Q: The target is a Myb/SANT-like DNA-binding domain-containing protein from Dreissena polymorpha, with this sequence: MEEEDMNESSQCHSWSKKEIDILLELVIENKNLLEGKHGPSVTEANKRKKWQEIVSAINACGVALRTVDTCKKKLRDLKKNARDYLNSFKVPKTGGGKEKKKLWYYDVVLDHIIGRDSPFLHGIAGN
The starting design, a minibinder, has this sequence: MSKIIERRLEHLKGVLLEALQAEEAGEGISLESVVKEIKRFFKDDPDFLRALKLALAEVKKAKAQ

Computed backbone of the complex, before any changes:
């Protein structure tokens, strides 16, 4: 007996581990293009092309139909969550703060996308 | 062909068609590069790769018509 295990609503479906793996792998691989400011190939057109490739690979999972905008938002959320996790160890817990659990992707984001010495981790907004 | 493979086939046809349409619109991506990235992440799932191959063939045939 075969059951349909997919409930397709691309905007409401939570991100699977496989989708996040693909997103992070391809963002890391293309970091200079997607987040860099210099180089002859760093153009808005080239960024758009790469995002389309990333979205297509993610959507092949069959979990949802993501868009470029929702993938970009997810990347921002992954970065924020990794940063917040790191910062939870720098703030004393006397004010009723809760322990943050380490999610599997935090080290990947901190080591390879943000960079642990980044001004972004020290409260300075970056591009 | 199982129901799982058939559902994967239909889904993958949609994904590949969008990539093909972007290629035809001059957005700089290629269907081949998209397929390469997909294959990289699903190399250990032979039923998926079979569905991908079938979906690719169907999308290319539909374009030729």
Every structure and every change in binding discussed here is computed from models, and none has been tested in the laboratory. Take the first mutant, S2N+K3N+E27R+S33G. What do the old binder residues do?

A: S2, in the loop at the start of the binder, and K3, at the beginning of helix 1, have no steady contact with the target. E27, in the loop before helix 2, lightly touches target K49 and Q52. S33, in helix 2, hydrogen-bonds to target E53. With all four swaps, the mutant is a poorer predicted binder, so the starting design stays the current lead. The model no longer places the interface with confidence, so there are no new contacts to read. One possible factor is charge, since R27 would bring a positive side chain towards positive K49, but the four swaps can't be separated.

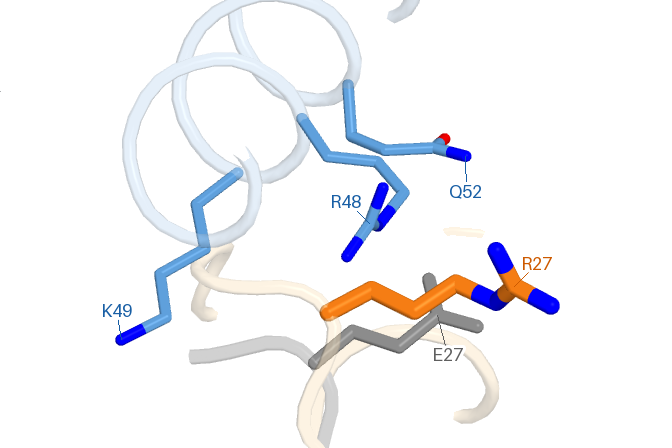
Close-up of the E27R swap laid onto the earlier design's pose, with the old side chain in gray, the new one in orange and target residues R48, K49 and Q52 in blue. These views use one predicted model apiece and draw its polar contacts as dashes; a bond that most other predictions lack is treated as absent in the text.

Q: Next, from the same starting design: H11E+I38T+F42T+F48M. What is being replaced?

A: Four residues that all touch the target. The side chain of H11, in helix 1, hydrogen-bonds to the backbone of target N59 and rests against G62 and L65. In helix 2, I38 sits on target A57 and A60, while F42 covers K18, I22, A60 and C61. F48, in helix 3, meets A60. This mutant is a far poorer predicted binder, and the lead is unchanged. No reliable arrangement of the interface comes out of the model. The two threonines are smaller and more polar than the residues they replace, which probably weakens nonpolar contact, though the blame can't be assigned to any one swap.

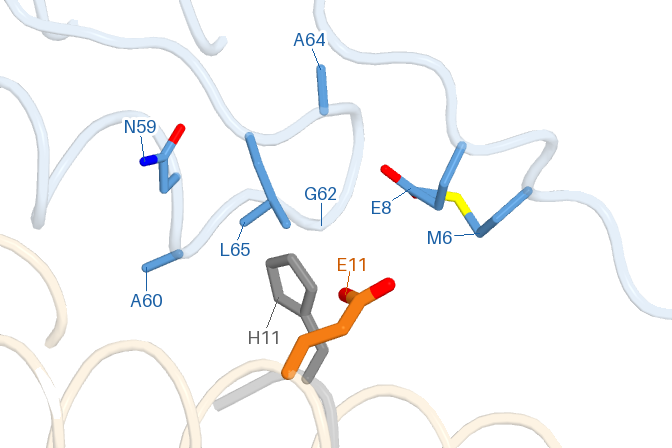
Close-up of the H11E swap laid onto the earlier design's pose, with target residues M6, E8, N59, A60, G62, A64 and L65.

Q: What about F42I alone, still on the starting design?

A: This isolates the helix 2 phenylalanine that lies against target K18, I22, A60 and C61. Isoleucine is also nonpolar, but it has no aromatic ring. The mutant is a poorer predicted binder, so F42 stays in the lead. The predicted interface loses its definition with this one swap. Greasiness alone seems not to be enough here, and the likely missing ingredient is the broad aromatic ring.

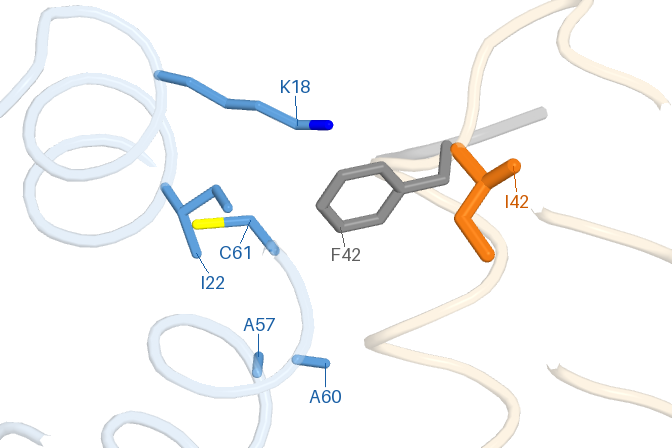
Close-up of the F42I swap, with target residues K18, I22, A57, A60 and C61.

Q: Now R7W+H11S+L12I+I29Y, from the same lead. Where do these sit?

A: R7, H11 and L12 are in helix 1, and I29 is in the loop before helix 2. R7 only grazes target E4 and M6. H11 makes its side-chain hydrogen bond to the N59 backbone and also touches G62 and L65. L12 rests on A60, and I29 on Q52 and E53. Together the swaps give a far poorer predicted binder, and the lead stands. Again the model can't settle on an interface. Two of the swaps, R7W and I29Y, bring in bulky aromatic rings that may not fit, but this mutant can't show which change matters most.

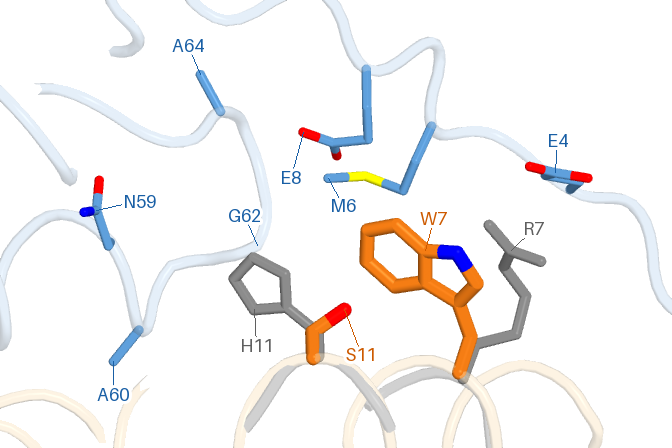
Close-up of the H11S and R7W swaps laid onto the earlier design's pose, with target residues E4, M6, E8, N59, A60, G62 and A64.

Q: And A22L, on the starting design?

A: A22 lies in helix 1 and has no steady contact with the target. The swap makes a far better predicted binder, and A22L becomes the current lead. L22 now reaches target Q52, while binder F42 loses its contact with I22. A larger nonpolar side chain may give useful cover at this edge, but one gained contact set against one lost is a thin explanation for so large a change.

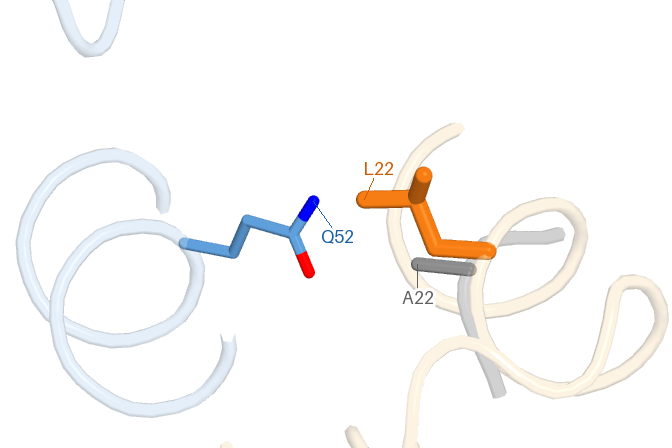
Close-up of the A22L swap, with target residue Q52.

Q: With L22 in place, consider L12D+E27Q+S33A+R40Q.

A: L12, in helix 1, sits on target A60. E27, in the loop, lightly touches R48, K49 and Q52. In helix 2, S33 hydrogen-bonds to E53, and R40 forms salt bridges with E25 and E29. The combined mutant is a far poorer predicted binder, so the lead keeps its original residues at all four positions. Its interface can't be modelled with confidence. R40Q removes a positive charge that faces two negative target residues, and L12D puts a negative charge where a nonpolar side chain met alanine. Either could hurt, but they were not tried apart.

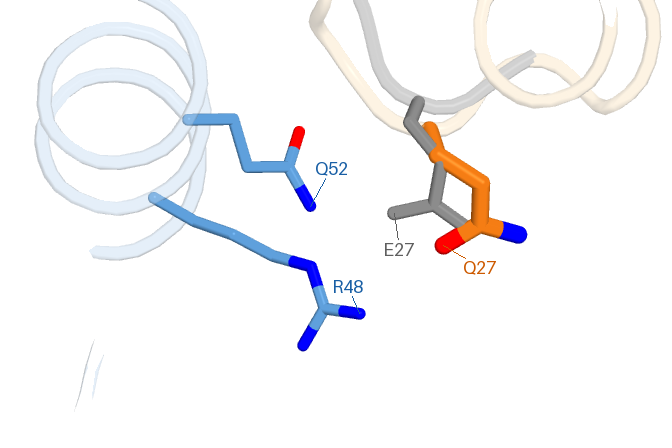
Close-up of the E27Q swap laid onto the earlier design's pose, with target residues R48 and Q52.

Q: Go back to position 22. What does L22V do?

A: In the current lead, L22 contacts target Q52 from helix 1. Valine is nonpolar too, but shorter. The mutant is a far poorer predicted binder, and leucine remains in the lead. Yet V22 still touches Q52, so the listed contacts don't account for the size of the drop.

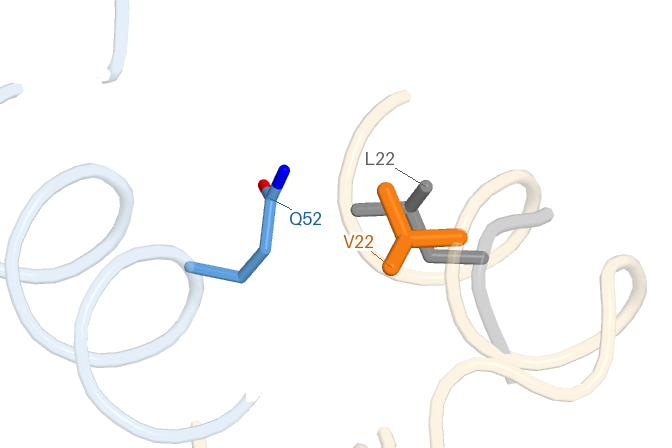
Close-up of the L22V swap, with target residue Q52.

Q: And I38F, in helix 2 of the lead?

A: I38 nestles against target A57 and A60, two small residues. Phenylalanine keeps the nonpolar character and adds an aromatic ring. It makes a far poorer predicted binder, and I38 stays. No trustworthy interface is modelled for the mutant. The ring is probably too large for this spot, even though a ring is what position 42 seems to need.

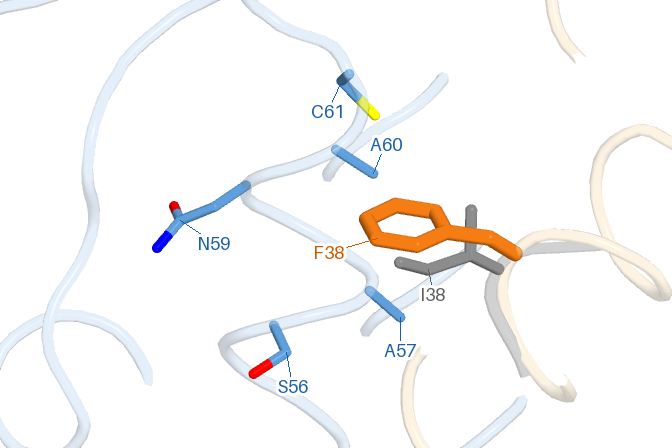
Close-up of the I38F swap laid onto the earlier design's pose, with target residues S56, A57, N59, A60 and C61.

Q: Position 11 has changed only alongside other residues so far. What about H11N alone?

A: H11 hydrogen-bonds through its side chain to the backbone of target N59 and lies against G62 and L65. Asparagine is smaller but still polar. The swap gives a better predicted binder, so N11 joins L22 in the current lead. N11 keeps the hydrogen bond to the N59 backbone, while the contacts with G62 and L65 drop out. A compact polar side chain may suit this spot, although the contacts themselves show a loss and no gain.

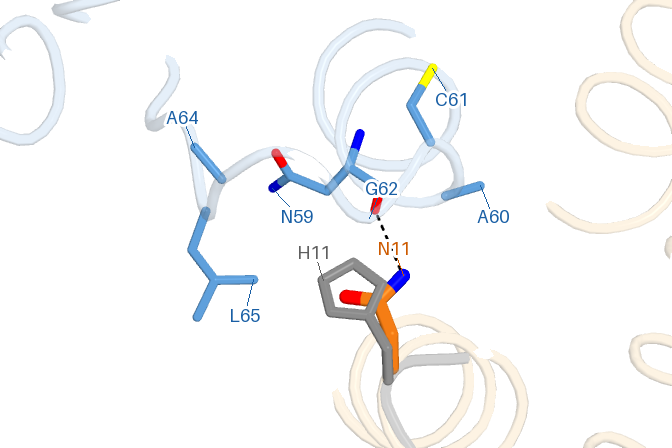
Close-up of the H11N swap, with target residues N59, A60, C61, G62, A64 and L65.

Q: Now four swaps in helix 2 of that lead: S33G+K36A+E37L+F41M.

A: S33 hydrogen-bonds to target E53, and K36 has no steady target contact. E37 just touches L26; in the starting design it also sat near E29, which carries the same negative charge. F41 hydrogen-bonds to K18 through its own backbone, and its side chain covers I22, E25 and L26. The mutant is a better predicted binder, and all four swaps are carried into the lead. L37 now contacts L26, E53 and A57. M41 keeps every contact F41 had, and F42 regains I22. G33 loses the bond to E53, and A36 still touches nothing steadily. Trading a charge for a nonpolar side chain at position 37 is a plausible source of the gain, but the four swaps came together, so that is unproven.

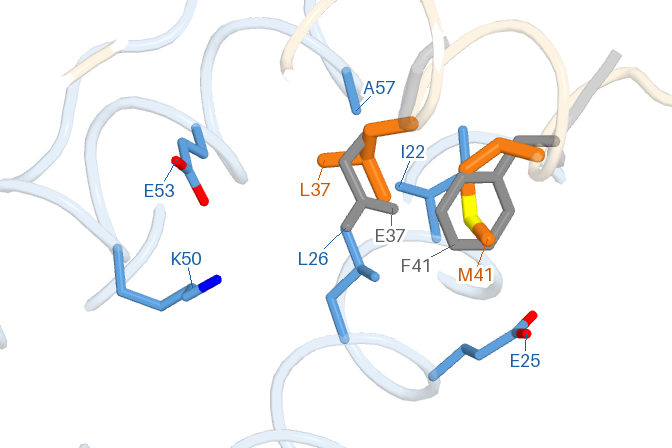
Close-up of the F41M and E37L swaps, with target residues I22, E25, L26, K50, E53 and A57.

Q: With the neighbours changed, does F42I behave differently?

A: F42 in this lead again lies against target K18, I22, A60 and C61. The isoleucine mutant is a far poorer predicted binder, and F42 is kept. As on the starting design, the model finds no dependable interface. The new surroundings don't make up for the lost ring.

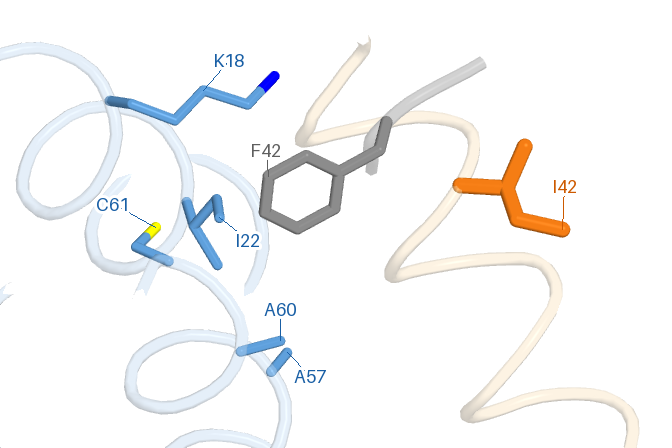
Close-up of the F42I swap in the newer lead, laid onto the earlier design's pose, with target residues K18, I22, A57, A60 and C61.

Q: Perhaps the branching of isoleucine is the trouble. What about F42L?

A: Leucine branches further out along the side chain, so it tests that idea against the same four target residues. It too is a far poorer predicted binder, and the lead doesn't move. The interface is once more left unresolved. Since both nonpolar replacements fail, the aromatic ring itself looks like the feature that counts.

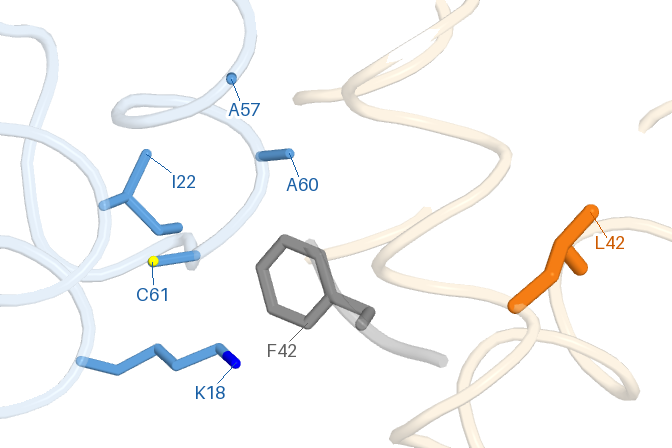
Close-up of the F42L swap laid onto the earlier design's pose, with target residues K18, I22, A57, A60 and C61.

Q: F48 is aromatic too. What happens with F48H?

A: F48, in helix 3, touches only A60 of the target. The histidine mutant is about as good a predicted binder as the lead, which keeps F48. H48 swaps the nonpolar contact for a side-chain hydrogen bond to the A60 backbone, while N11 loses its own bond to that same backbone. One polar contact gained and another lost may roughly cancel.

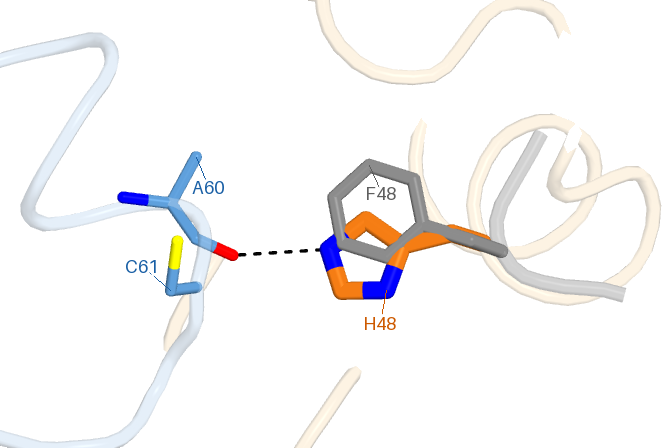
Close-up of the F48H swap, with target residues A60 and C61.

Q: And M41S, in helix 2?

A: M41 covers target I22, E25 and L26, and its backbone hydrogen-bonds to K18. The serine mutant is a poorer predicted binder, so methionine stays. The backbone bond to K18 survives, but the side chain now reaches only I22. Elsewhere, V34 gains a contact with E53 and L37 loses A57. Serine is probably too short and too polar to cover this patch.

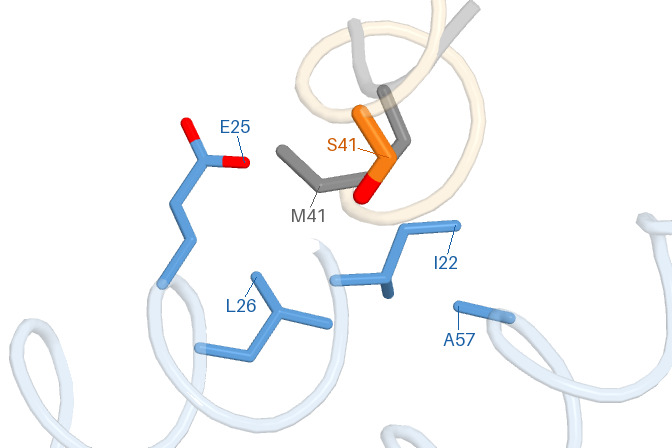
Close-up of the M41S swap, with target residues I22, E25, L26 and A57.

Q: Return to position 22 in this lead, with L22Q.

A: L22 now only brushes target Q52. Glutamine is similar in length but polar, and the mutant is an equally good predicted binder, near enough. The lead keeps L22. Q22 brushes Q52 in the same way, which fits a position where little depends on the side chain's polarity.

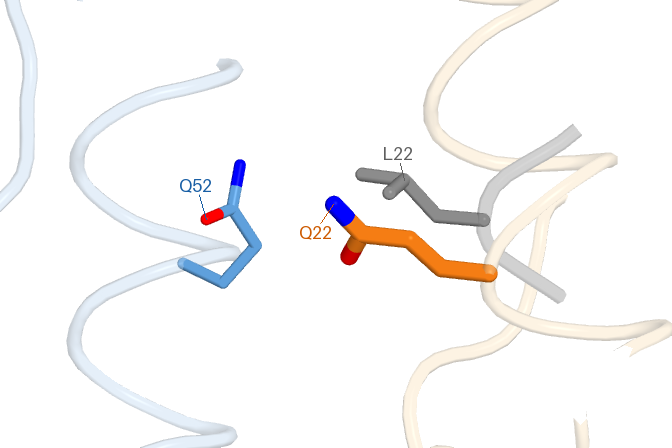
Close-up of the L22Q swap, with target residue Q52.

Q: And L22I, at the same place?

A: The old contact is again that light touch on Q52, and isoleucine is as greasy as leucine. There is no real change in predicted binding, and the lead stays as it is. I22 makes the same faint contact. The steep drop seen with valine came before the helix 2 swaps, so the surroundings may matter, but the contacts don't settle it.

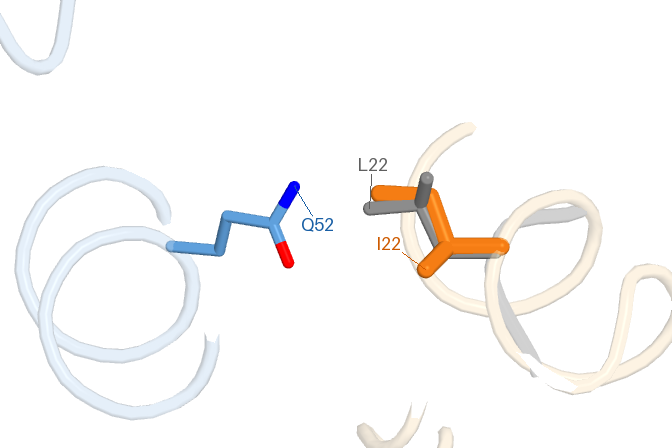
Close-up of the L22I swap, with target residue Q52.

Q: Next, I29V, in the loop before helix 2.

A: I29 rests on target Q52 and E53. Valine is slightly smaller and equally nonpolar. The mutant and the lead come out level as predicted binders, and I29 is retained. V29 holds on to Q52 but gives up E53, so that second contact seems to be worth little.

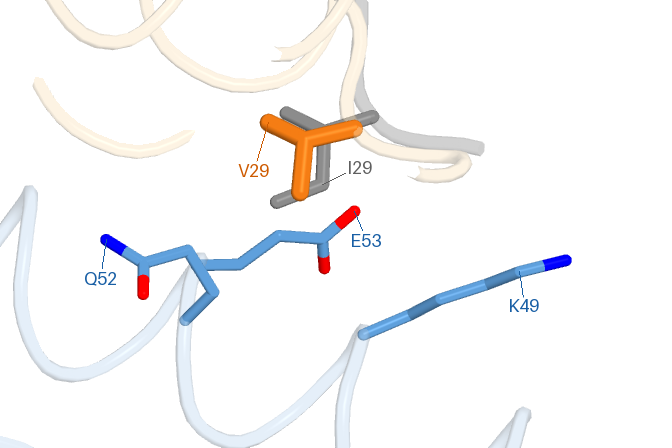
Close-up of the I29V swap, with target residues K49, Q52 and E53.

Q: And V15P, in helix 1?

A: V15 contacts target S56 and N59. Proline is nonpolar as well, but it fits poorly inside a helix. The mutant is a poorer predicted binder, and V15 stays in the lead. P15 keeps N59 and loses S56, while N11 loses its hydrogen bonds to the backbones of N59 and A60. A disturbed helix could explain why a neighbouring residue suffers too.

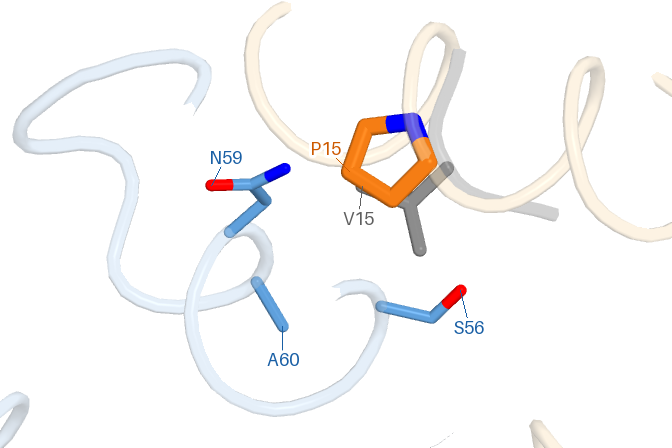
Close-up of the V15P swap, with target residues S56, N59 and A60.

Q: Which design is the overall best?

A: It is the lead set by S33G+K36A+E37L+F41M, which also carries A22L and H11N. It is a far better predicted binder than the starting design, and its interface is modelled with confidence. Its sequence is: MSKIIERRLENLKGVLLEALQLEEAGEGISLEGVVALIKRMFKDDPDFLRALKLALAEVKKAKAQ

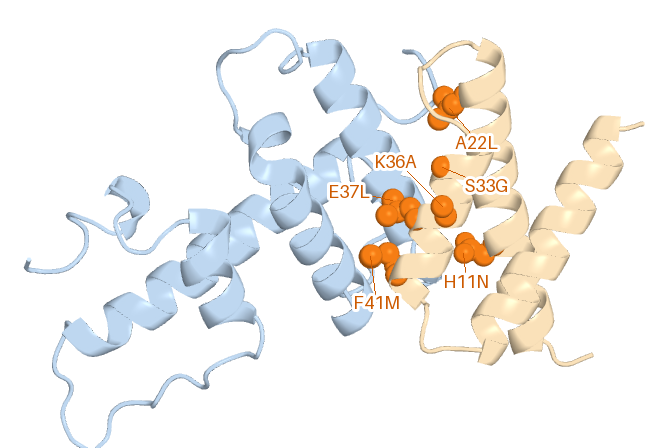
The whole final complex, with the target in pale blue, the binder in pale orange and the side chains that differ from the start as orange spheres.

Q: What, then, does this target want from a binder?

A: The predictions favor a mostly nonpolar helix 2 set against the target's helices. Binder position 42 is the clearest case: it wants phenylalanine against K18, I22, A60 and C61, and both isoleucine and leucine fall short. Position 38 favors isoleucine beside A57 and A60, where phenylalanine does badly. Position 41 favors a long nonpolar side chain over I22, E25 and L26, and serine is too little. Leucine at 37 looks helpful beside L26, E53 and A57, though it arrived with three other swaps.

Around that core, position 11 favors asparagine, whose side chain bonds to the backbones of N59 and A60. Position 15 favors valine over proline, which is best kept out of this helix. R40 pairs with E25 and E29, and L12 rests on A60; keeping both seems prudent, though each was replaced only in a group.

Other places are more forgiving. Isoleucine and valine serve equally at 29, as do phenylalanine and histidine at 48. At 22, leucine is a far better prediction than alanine in the starting design, yet glutamine and isoleucine match it in the final one, so its role depends on context. The things to avoid are losing the ring at 42, crowding 38 and shortening 41.